Interface mutations in a nanobody modelled against a DUF374 domain-containing protein

The target was a DUF374 domain-containing protein from Gammaproteobacteria, possibly a single domain of it, and the binder was a nanobody of 121 residues. All structures and binding effects described here were predicted computationally, not measured in a laboratory.

Target sequence: MKLFLNTLLMQKLAPTVIGMYVKVLHKTCTVHITGAEQLQAYIDAQQPMLPCYWHQQMTFAIDFLWGLCQQGVKASVLVSPSKDGDIGNAVLKKLGVGVLRGSAHRTGAVAMRDVYLTISKEKCSVGAAVDGPLGPAREAKIGVITLAQLSGAPIIPIANACNHKIHLNSWDNFFLPLPFSTIHTVIGKPLEVEKRMSTEQISELQQQLTDQLNQLSLQAEQQFD

Starting nanobody: QVQLVESGGGLVQAGGSLRLSCAASGYTSSVKAMGWFRQAPGKEREGVAAMSLDRRVMLYADSVKGRFTISRDKGKNTVYLQMDSLKPEDTATYYCAALRGLGLSTKNAQWGQGTQVTVSS

Structure prediction before any mutation:
């Protein structure tokens, strides 16, 4: 009975607590973004984009997507179909960022089709943590490349770092920024993906994305040196 | 109508610093951000830096990262661009802009008259 009550309490309280945390970050943190000019042509053309980032950096990657929404970009975040994803959905709705839910029955081709239709029919950009949900850390999965092939949307590599944070003991050393921190977000060169690519070309692009995200992560961290 | 008056331009040696100021008045509710843009002779006007009115978010072009800082005094209608480690390629007319959205787009921007910055080698 105590375990059930604690679980129900966590599910009801967690969206509120996380929402307050995010609101405090938005009010107290300062964000510096470099490379944003690289996106201007896509924004002006209302062309959907695929922002891609490491799971470790998700807190301010989502803040970046929220900023795109303030410029009139339709944006959603791909969120897992779990109970933790239910909490994420509630928090993102409070922020005004769209949510795109996967499901256990919709992995692979079916889940990809739903995301593709959101991009192509709703002209909606979709952000994704490309090494999530379970890693391995800092290795981009191939799914975002397939999505770019199907949709024609460019992959937008982004990374961020902050000067005051707590690292979780997790597979990716997920970090939680502290209030009153400074955040540096770095936007990399968009990757345009061809519709027809060999297995070798896809593998090369996957490695290129991994390398670029790691390089951008280093650049963001170096702003604090 | 928003009124934008830039000042602080001039001639400086490479590696030097300048601070541009933009006195702004007459904001409308459509203004969401302030920015600095530049235009070299024969080139298109390009975004350099922009800041949300609440001073929370700053955007910078990749070419100026780590060298330029946009700022704004709380309660004042003055926007600044601190330019450090200047290079000859920073030579341009610099324009203050009132923006309808936080970005580096020239669309729907309201411009000041510009101030010249010249960086000698």
């Amino acid at each position: 009975m105590k375990l059930f009550l604690n679980t129900l309490l966590m599910q009801k309280l967690a969206p509120t607590v996380i929402g307050m945390y995010v609101k405090v970050l938005h009010k107290t943190c300062t964000v510096h973004i470099t490379g944003a000019e690289q996106l201007q042509a896509y924004i002006d053309a209302q062309q959907p984009m695929l922002p891609c980032y490491w799971h470790q950096q998700m807190t301010f990657a989502i803040d970046f997507l929220w900023g795109l929404c303030q410029q009139g970009v339709k944006a959603s975040v791909l969120v897992s179909p779990s109970k933790d994803g239910d909490i994420g959905n509630a928090v993102l709705k409070k922020l005004g960022v769209g949510v795109l839910r996967g499901s256990a029955h919709r992995t692979g081709a079916v889940a990809m089709r739903d995301v593709y239709l959101t991009i192509s029919k709703e002209k909606c950009s979709v952000g994704a943590a490309v090494d999530g949900p379970l890693g391995p850390a800092r290795e981009a999965k191939i799914g975002v490349i397939t999505l770019a092939q199907l949709s024609g949307a460019p992959i937008i590599p982004i990374a961020n770092a902050c000067n005051h944070k707590i690292h979780l003991n997790s597979w990716d050393n997920f970090f939680l920024p502290l209030p009153f921190s400074t955040i540096h977000t770095v936007i990399g060169k968009p990757l345009e993906v061809e519709k027809r690519m060999s297995t070798e070309q896809i593998s090369e692009l996957q490695q290129q994305l991994t390398d670029q995200l790691n390089q951008l992560s280093l650049q963001a961290e170096q702003q604090f040196d | 109508q928003v009124q934008l008056v830039e000042s602080g331009g001039g001639l400086v040696q490479a590696g030097g610093s300048l601070r541009l100021s933009c006195a702004a008045s007459g904001y409308t509710s459509s203004v969401k951000a302030m920015g600095w843009f530049r235009q070299a002779p024969g080139k298109e006007r390009e975004g350099v830096a922009a800041m949300s009115l609440d001073r929370r978010v700053m955007l910078y072009a990749d070419s100026v990262k780590g060298r330029f800082t946009i700022s704004r005094d709380k309660g004042k209608n003055t926007v600044y661009l601190q330019m450090d480690s200047l290079k000859p390629e920073d030579t341009a007319t610099y324009y203050c802009a009132a923006l309808r959205g936080l970005g580096l787009s020239t669309k729907n921007a309201q411009w000041g008259q510009g101030t010249q910055v010249t960086v000698s080698s």

Residues are numbered sequentially along each chain, without an antibody numbering scheme. In the starting model, the binder's CDR2 and adjoining framework ran alongside a target strand, with backbone hydrogen bonds from Arg56, Met58 and Tyr60 to the target's Val31, Ile33 and Gly35. Arg56 also formed a salt bridge with the target's Asp63, while CDR3 lay against the target's helical residues Glu37, Gln40, Asp44 and Gln71. Each step mutated the nanobody and was compared with the reference, the best design up to that point.

1. Leu104→Phe altered a CDR3 residue that packed against the target's Glu37 and hydrogen-bonded through its backbone to Gln40. The mutant was predicted to bind more readily and became the reference. Phenylalanine kept both interactions, while a few packing contacts elsewhere lapsed. Its broad ring may have covered the helix surface better, although no new contact accounted for the gain.

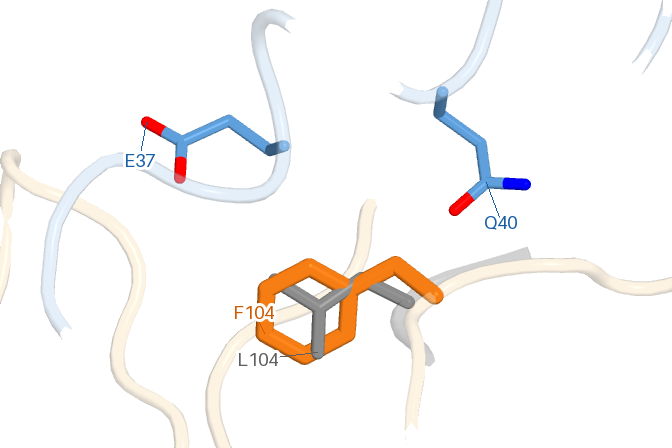
Leu104→Phe beside the target's Glu37 and Gln40, with the old side chain gray, the new one orange and target residues blue. These views use one predicted model apiece and draw its polar contacts as dashes; the description keeps to bonds found in a majority of the models.

2. Leu59→Val changed a CDR2 residue resting on the target's Ile33. The modelled hold on the target became far looser, and leucine was retained. Valine still touched Ile33, so the contacts alone did not explain the loss. Being shorter, it may have filled this hydrophobic spot less completely.

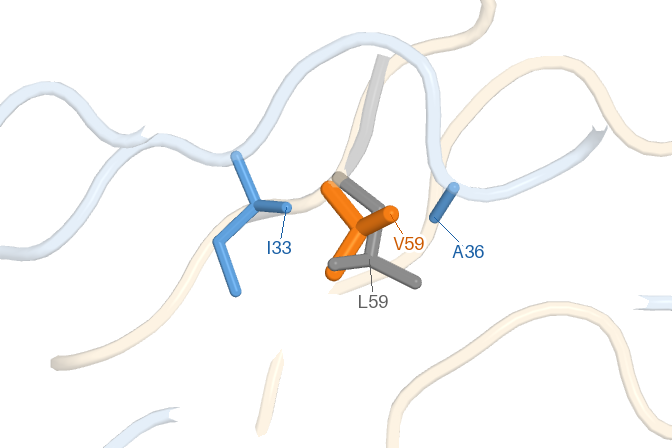
Leu59→Val with the target's Ile33 and Ala36.

3. Met58→Leu and Ser105→Asn were made together. Met58 paired with the backbone of the target's Val31 and Ile33 and packed on His32, while Ser105 made a backbone hydrogen bond to the target's Gln40. Predicted binding scarcely moved, and neither mutation was kept. Leu58 preserved the strand pairing but left His32, and Asn105 only grazed the target. The binder's Arg55 gained contacts with the target's His26 and Asp63, possibly offsetting these losses.

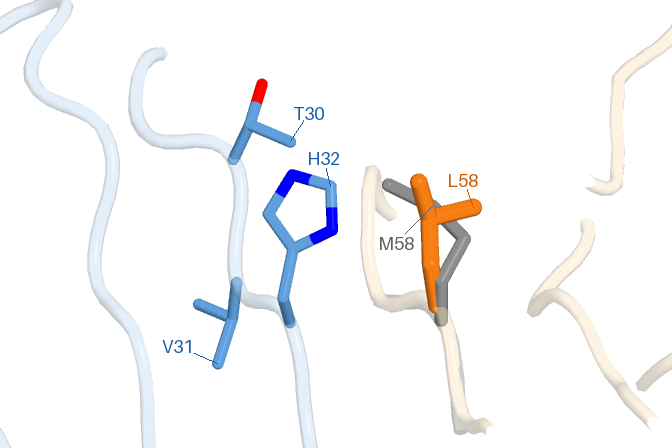
Met58→Leu alongside the target's Thr30, Val31 and His32.

4. Leu102→Val shortened a CDR3 residue whose backbone hydrogen-bonded to the target's Gln71. The predicted interface was more stable, and this design became the reference. Valine kept that bond while its neighbours rearranged: Phe104 gained the target's Ala36 and Gln71, Ser105 bonded to Asp44, and both gave up their bonds to Gln40. The β-branched residue probably acted indirectly, through the shape of the loop.

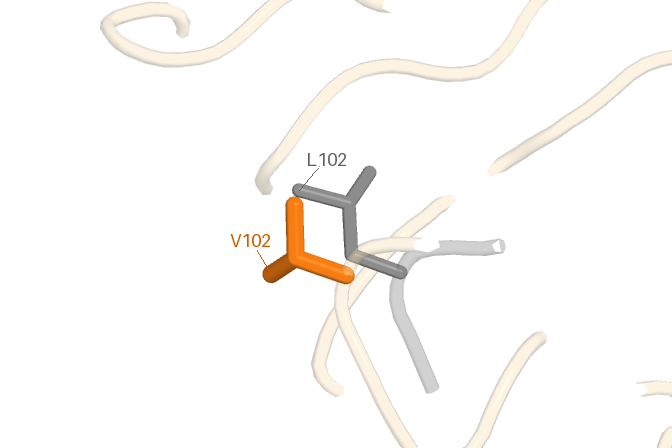
Leu102→Val, with no target residue near enough to be drawn.

5. Phe104→Leu restored the original residue where phenylalanine now packed on the target's Ala36 and Glu37 and made a backbone bond to Gln71. This was predicted to impair binding severely, so phenylalanine stayed. Leucine kept only Glu37, and the neighbouring Ser105 also lost its contacts with Gln71. As in the first step, the aromatic ring appeared to seat CDR3 better than an aliphatic side chain.

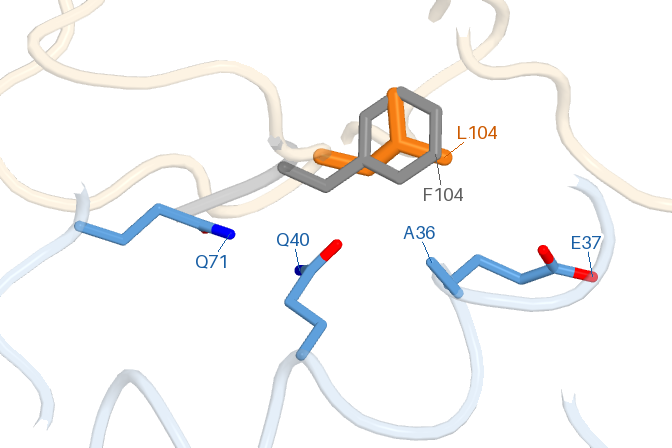
Phe104→Leu among the target's Ala36, Glu37, Gln40 and Gln71.

6. Arg100→Lys exchanged a CDR3 residue that only brushed the target's Gln70. The nanobody was expected to bind much as before, and the reference stood. Lysine was equally peripheral and kept the positive charge, which presumably left little to change.

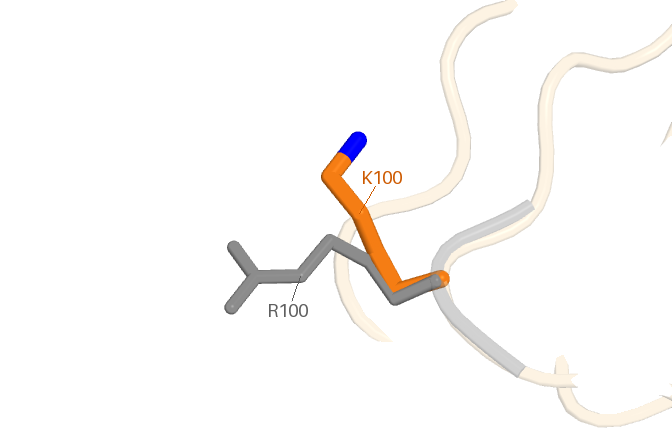
Arg100→Lys, with no target residue close enough to appear.

7. Val57→Tyr enlarged a CDR2 residue that packed on the target's Val31. The computed hold was looser, and the mutation was dropped. Tyrosine kept Val31 and added packing and a hydrogen bond with the target's Asp63, but in CDR3, Phe104 lost the target's Ala36 and Gln71, and Ser105 lost Asp44. The ring may have shifted the binder at a cost greater than its local gain.

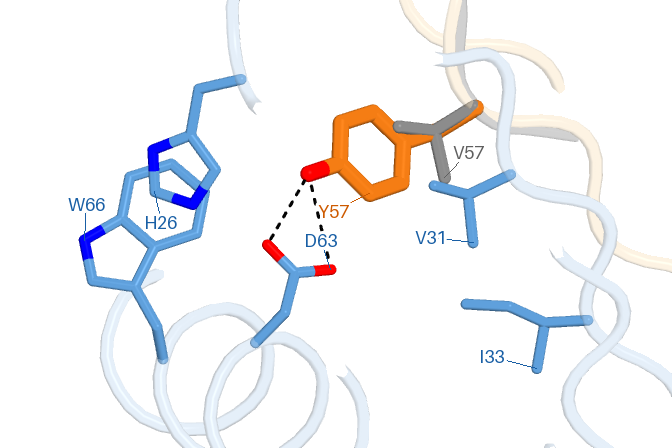
Val57→Tyr with the target's His26, Val31, Ile33, Asp63 and Trp66.

8. Val57→Phe replaced the same valine, which lay against the target's Val31. Predicted binding fell sharply, and valine again remained. Phenylalanine touched Val31 without bonding to Asp63, and Phe104 lost the same contacts as before. Both aromatic residues thus seemed too bulky here, with tyrosine's hydroxyl perhaps recovering part of the penalty.

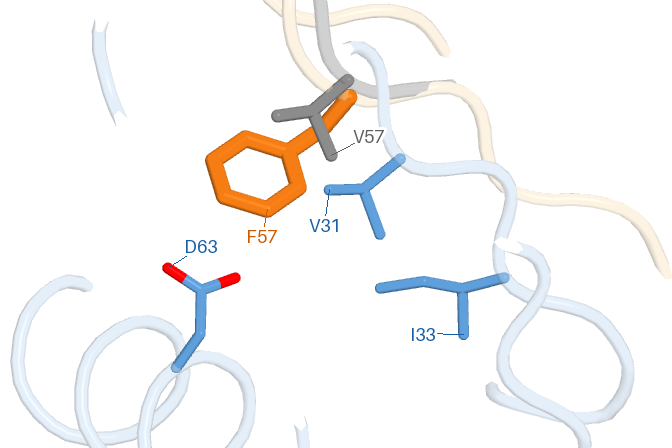
Val57→Phe with the target's Val31, Ile33 and Asp63.

9. Gly101→Tyr and Gly103→Ser added side chains to CDR3, where both glycines grazed the target's Gln71 and Gly101 also grazed Gln70. The modelled interface was about as stable as before, and the pair was not adopted. Tyr101 packed on both glutamines, whereas Ser103 made only glancing contact. The gain may have been cancelled by losses elsewhere, including the bond from Val102 to Gln71.

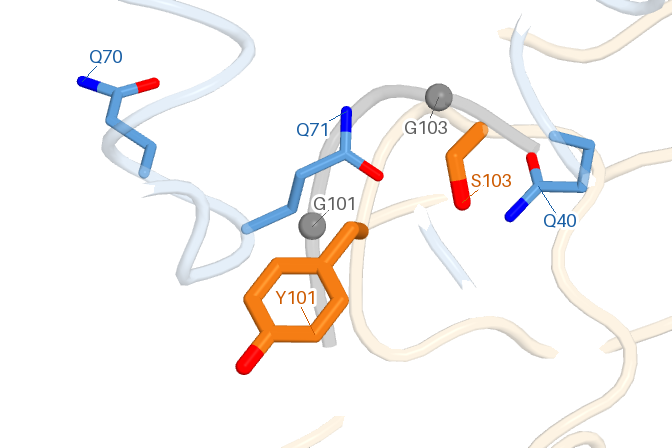
Gly101→Tyr and Gly103→Ser near the target's Gln40, Gln70 and Gln71.

10. Met58→Leu was combined with Leu59→Trp. Met58 paired with the target strand and packed on its His32, and Leu59 rested on its Ile33. The combination was predicted to impair binding greatly and was discarded. Leu58 kept the pairing and touched Thr30 and His32, but Trp59 left Ile33 to hydrogen-bond with Glu37, and the binder's Tyr60 lost its backbone bonds to Ile33 and Gly35. Because Leu58 had appeared in a neutral pair earlier, an oversized tryptophan was the likelier cause, though it was not tested alone.

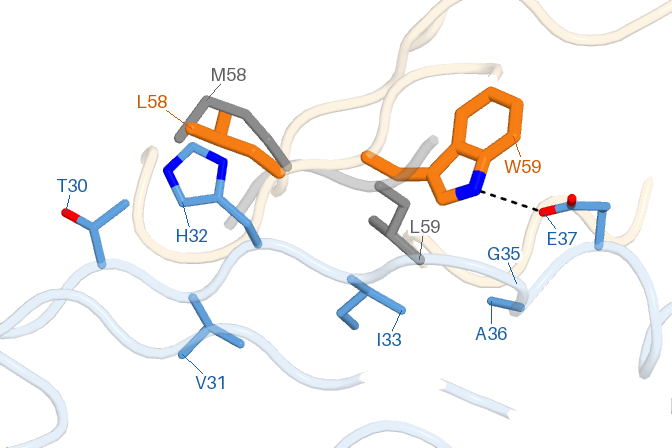
Met58→Leu and Leu59→Trp along the target's Thr30 to Ile33 and Gly35 to Glu37.

11. Thr106→Tyr replaced a CDR3 residue that hydrogen-bonded to the target's Asp44 through both backbone and side chain. The mutant was predicted to bind less readily, so threonine was kept. Tyrosine lost Asp44 and merely skimmed Gln40, while Phe104 lost the target's Ala36 and Gln71. A hydroxyl close to the backbone probably suited the carboxylate better than one at the end of a ring.

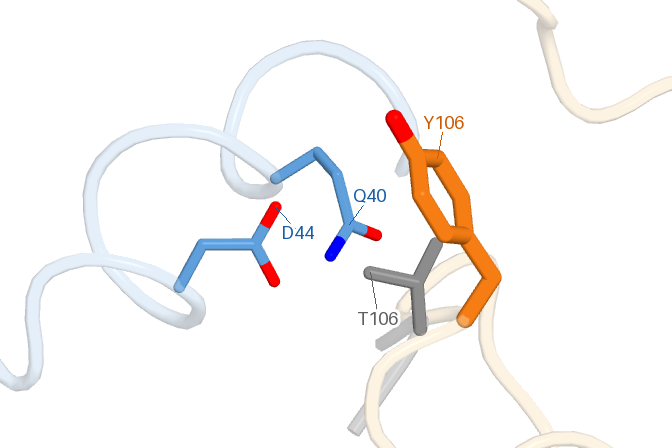
Thr106→Tyr near the target's Gln40 and Asp44.

12. Gly101→Pro and Gly103→Asn revisited the glycines that lightly touched the target's Gln71 and, for Gly101, Gln70. The predicted hold was tighter, and the double mutant became the reference. Pro101 packed on Gln71, while Asn103 packed on Gln40 and Gln71 and hydrogen-bonded to the latter, although Val102 lost its own bond there. Proline may have stiffened the loop while asparagine supplied a matching amide, but their contributions could not be separated.

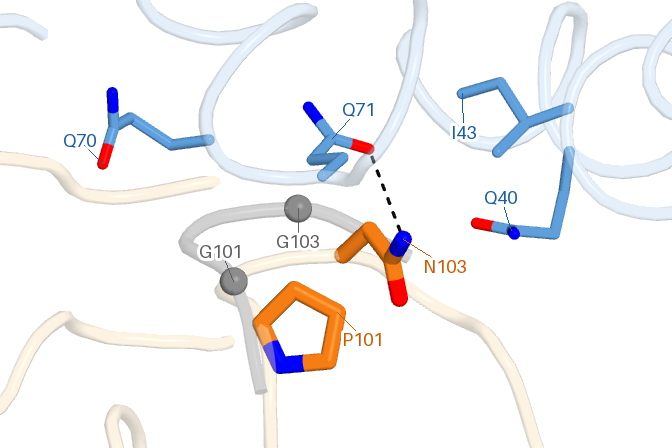
Gly101→Pro and Gly103→Asn facing the target's Gln40, Ile43, Gln70 and Gln71.

13. Ser52→Asp and Arg56→Pro both lay in CDR2. Ser52 had no stable target contact, whereas Arg56 engaged the target's His26, paired with the backbone of Val31 and formed a salt bridge with Asp63. Predicted binding was essentially unchanged, and the reference stood. Asp52 stayed out of contact, and Pro56 kept the Val31 bond and packed on Thr30. The binder's Arg55 took over His26 and Asp63, which probably compensated for the missing arginine.

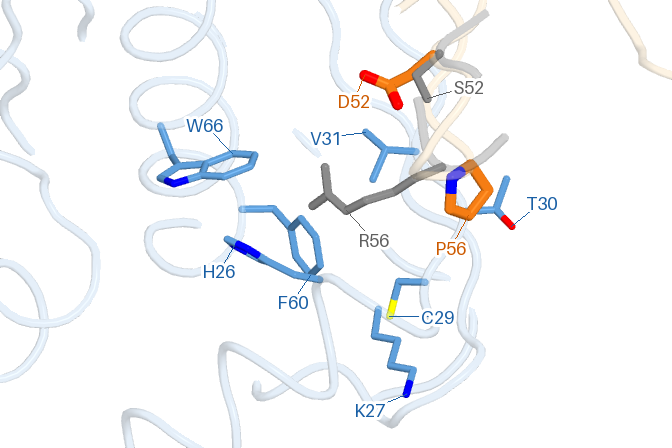
Ser52→Asp and Arg56→Pro, with target residues including His26, Thr30 and Val31.

14. Asn103→Leu and Phe104→Ser changed adjacent CDR3 residues. Asn103 packed on the target's Gln40 and Gln71 and bonded to Gln71, while Phe104 packed on Glu37 and made a backbone bond to Gln40. The computed interface was far less stable, and both mutations were rejected. Leu103 packed on the target's Phe64 and Gln71 without a hydrogen bond, and Ser104 made only fleeting contact. Losing the ring plausibly mattered, given the fifth step, but losing the amide may also have contributed.

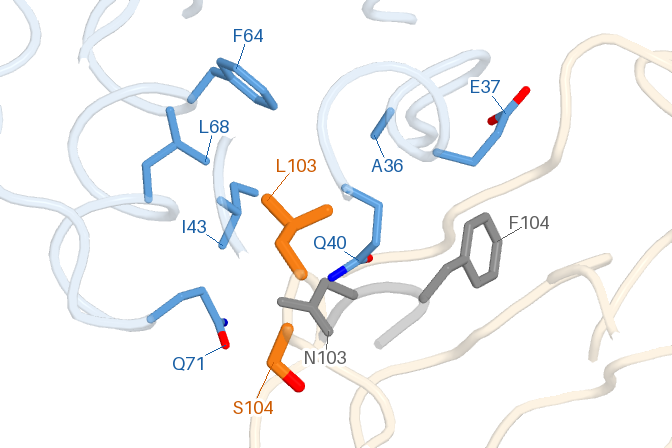
Asn103→Leu and Phe104→Ser, with target residues including Glu37, Gln40, Phe64 and Gln71.

The best design was therefore that of the twelfth step, carrying Gly101→Pro, Leu102→Val, Gly103→Asn and Leu104→Phe. It was predicted to bind far better than the starting nanobody, with a confidently modelled interface.

Final nanobody: QVQLVESGGGLVQAGGSLRLSCAASGYTSSVKAMGWFRQAPGKEREGVAAMSLDRRVMLYADSVKGRFTISRDKGKNTVYLQMDSLKPEDTATYYCAALRPVNFSTKNAQWGQGTQVTVSS

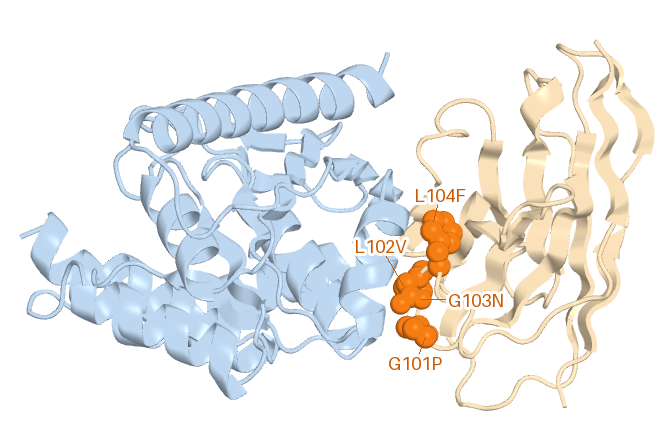
The final complex, with the target pale blue, the binder pale orange and the side chains that differ from the start as orange spheres.

Against this target, the predictions favored a binder that paired with the exposed strand through the backbone of positions 56, 58 and 60, with the binder's Asp62 and Lys65 resting on the target's Thr34. Along that segment they preferred a compact valine at 57, leucine at 59 against the target's Ile33 and Ala36, and an arginine able to reach the target's His26 and Asp63, apparently from either 55 or 56. In CDR3 they favored phenylalanine at 104 over the target's Glu37, valine at 102, and proline at 101 together with asparagine at 103, facing the target's Gln71 and Gln40. Threonine was preferred to tyrosine at 106, although its bonds to the target's Asp44 were not among the final contacts, and position 100 tolerated either arginine or lysine. The predictions disfavored aromatic rings at 57, smaller side chains at 104, valine at 59 and probably tryptophan there too. A new hydrogen bond did not appear to repay bulk that disturbed the strand pairing or the seating of CDR3.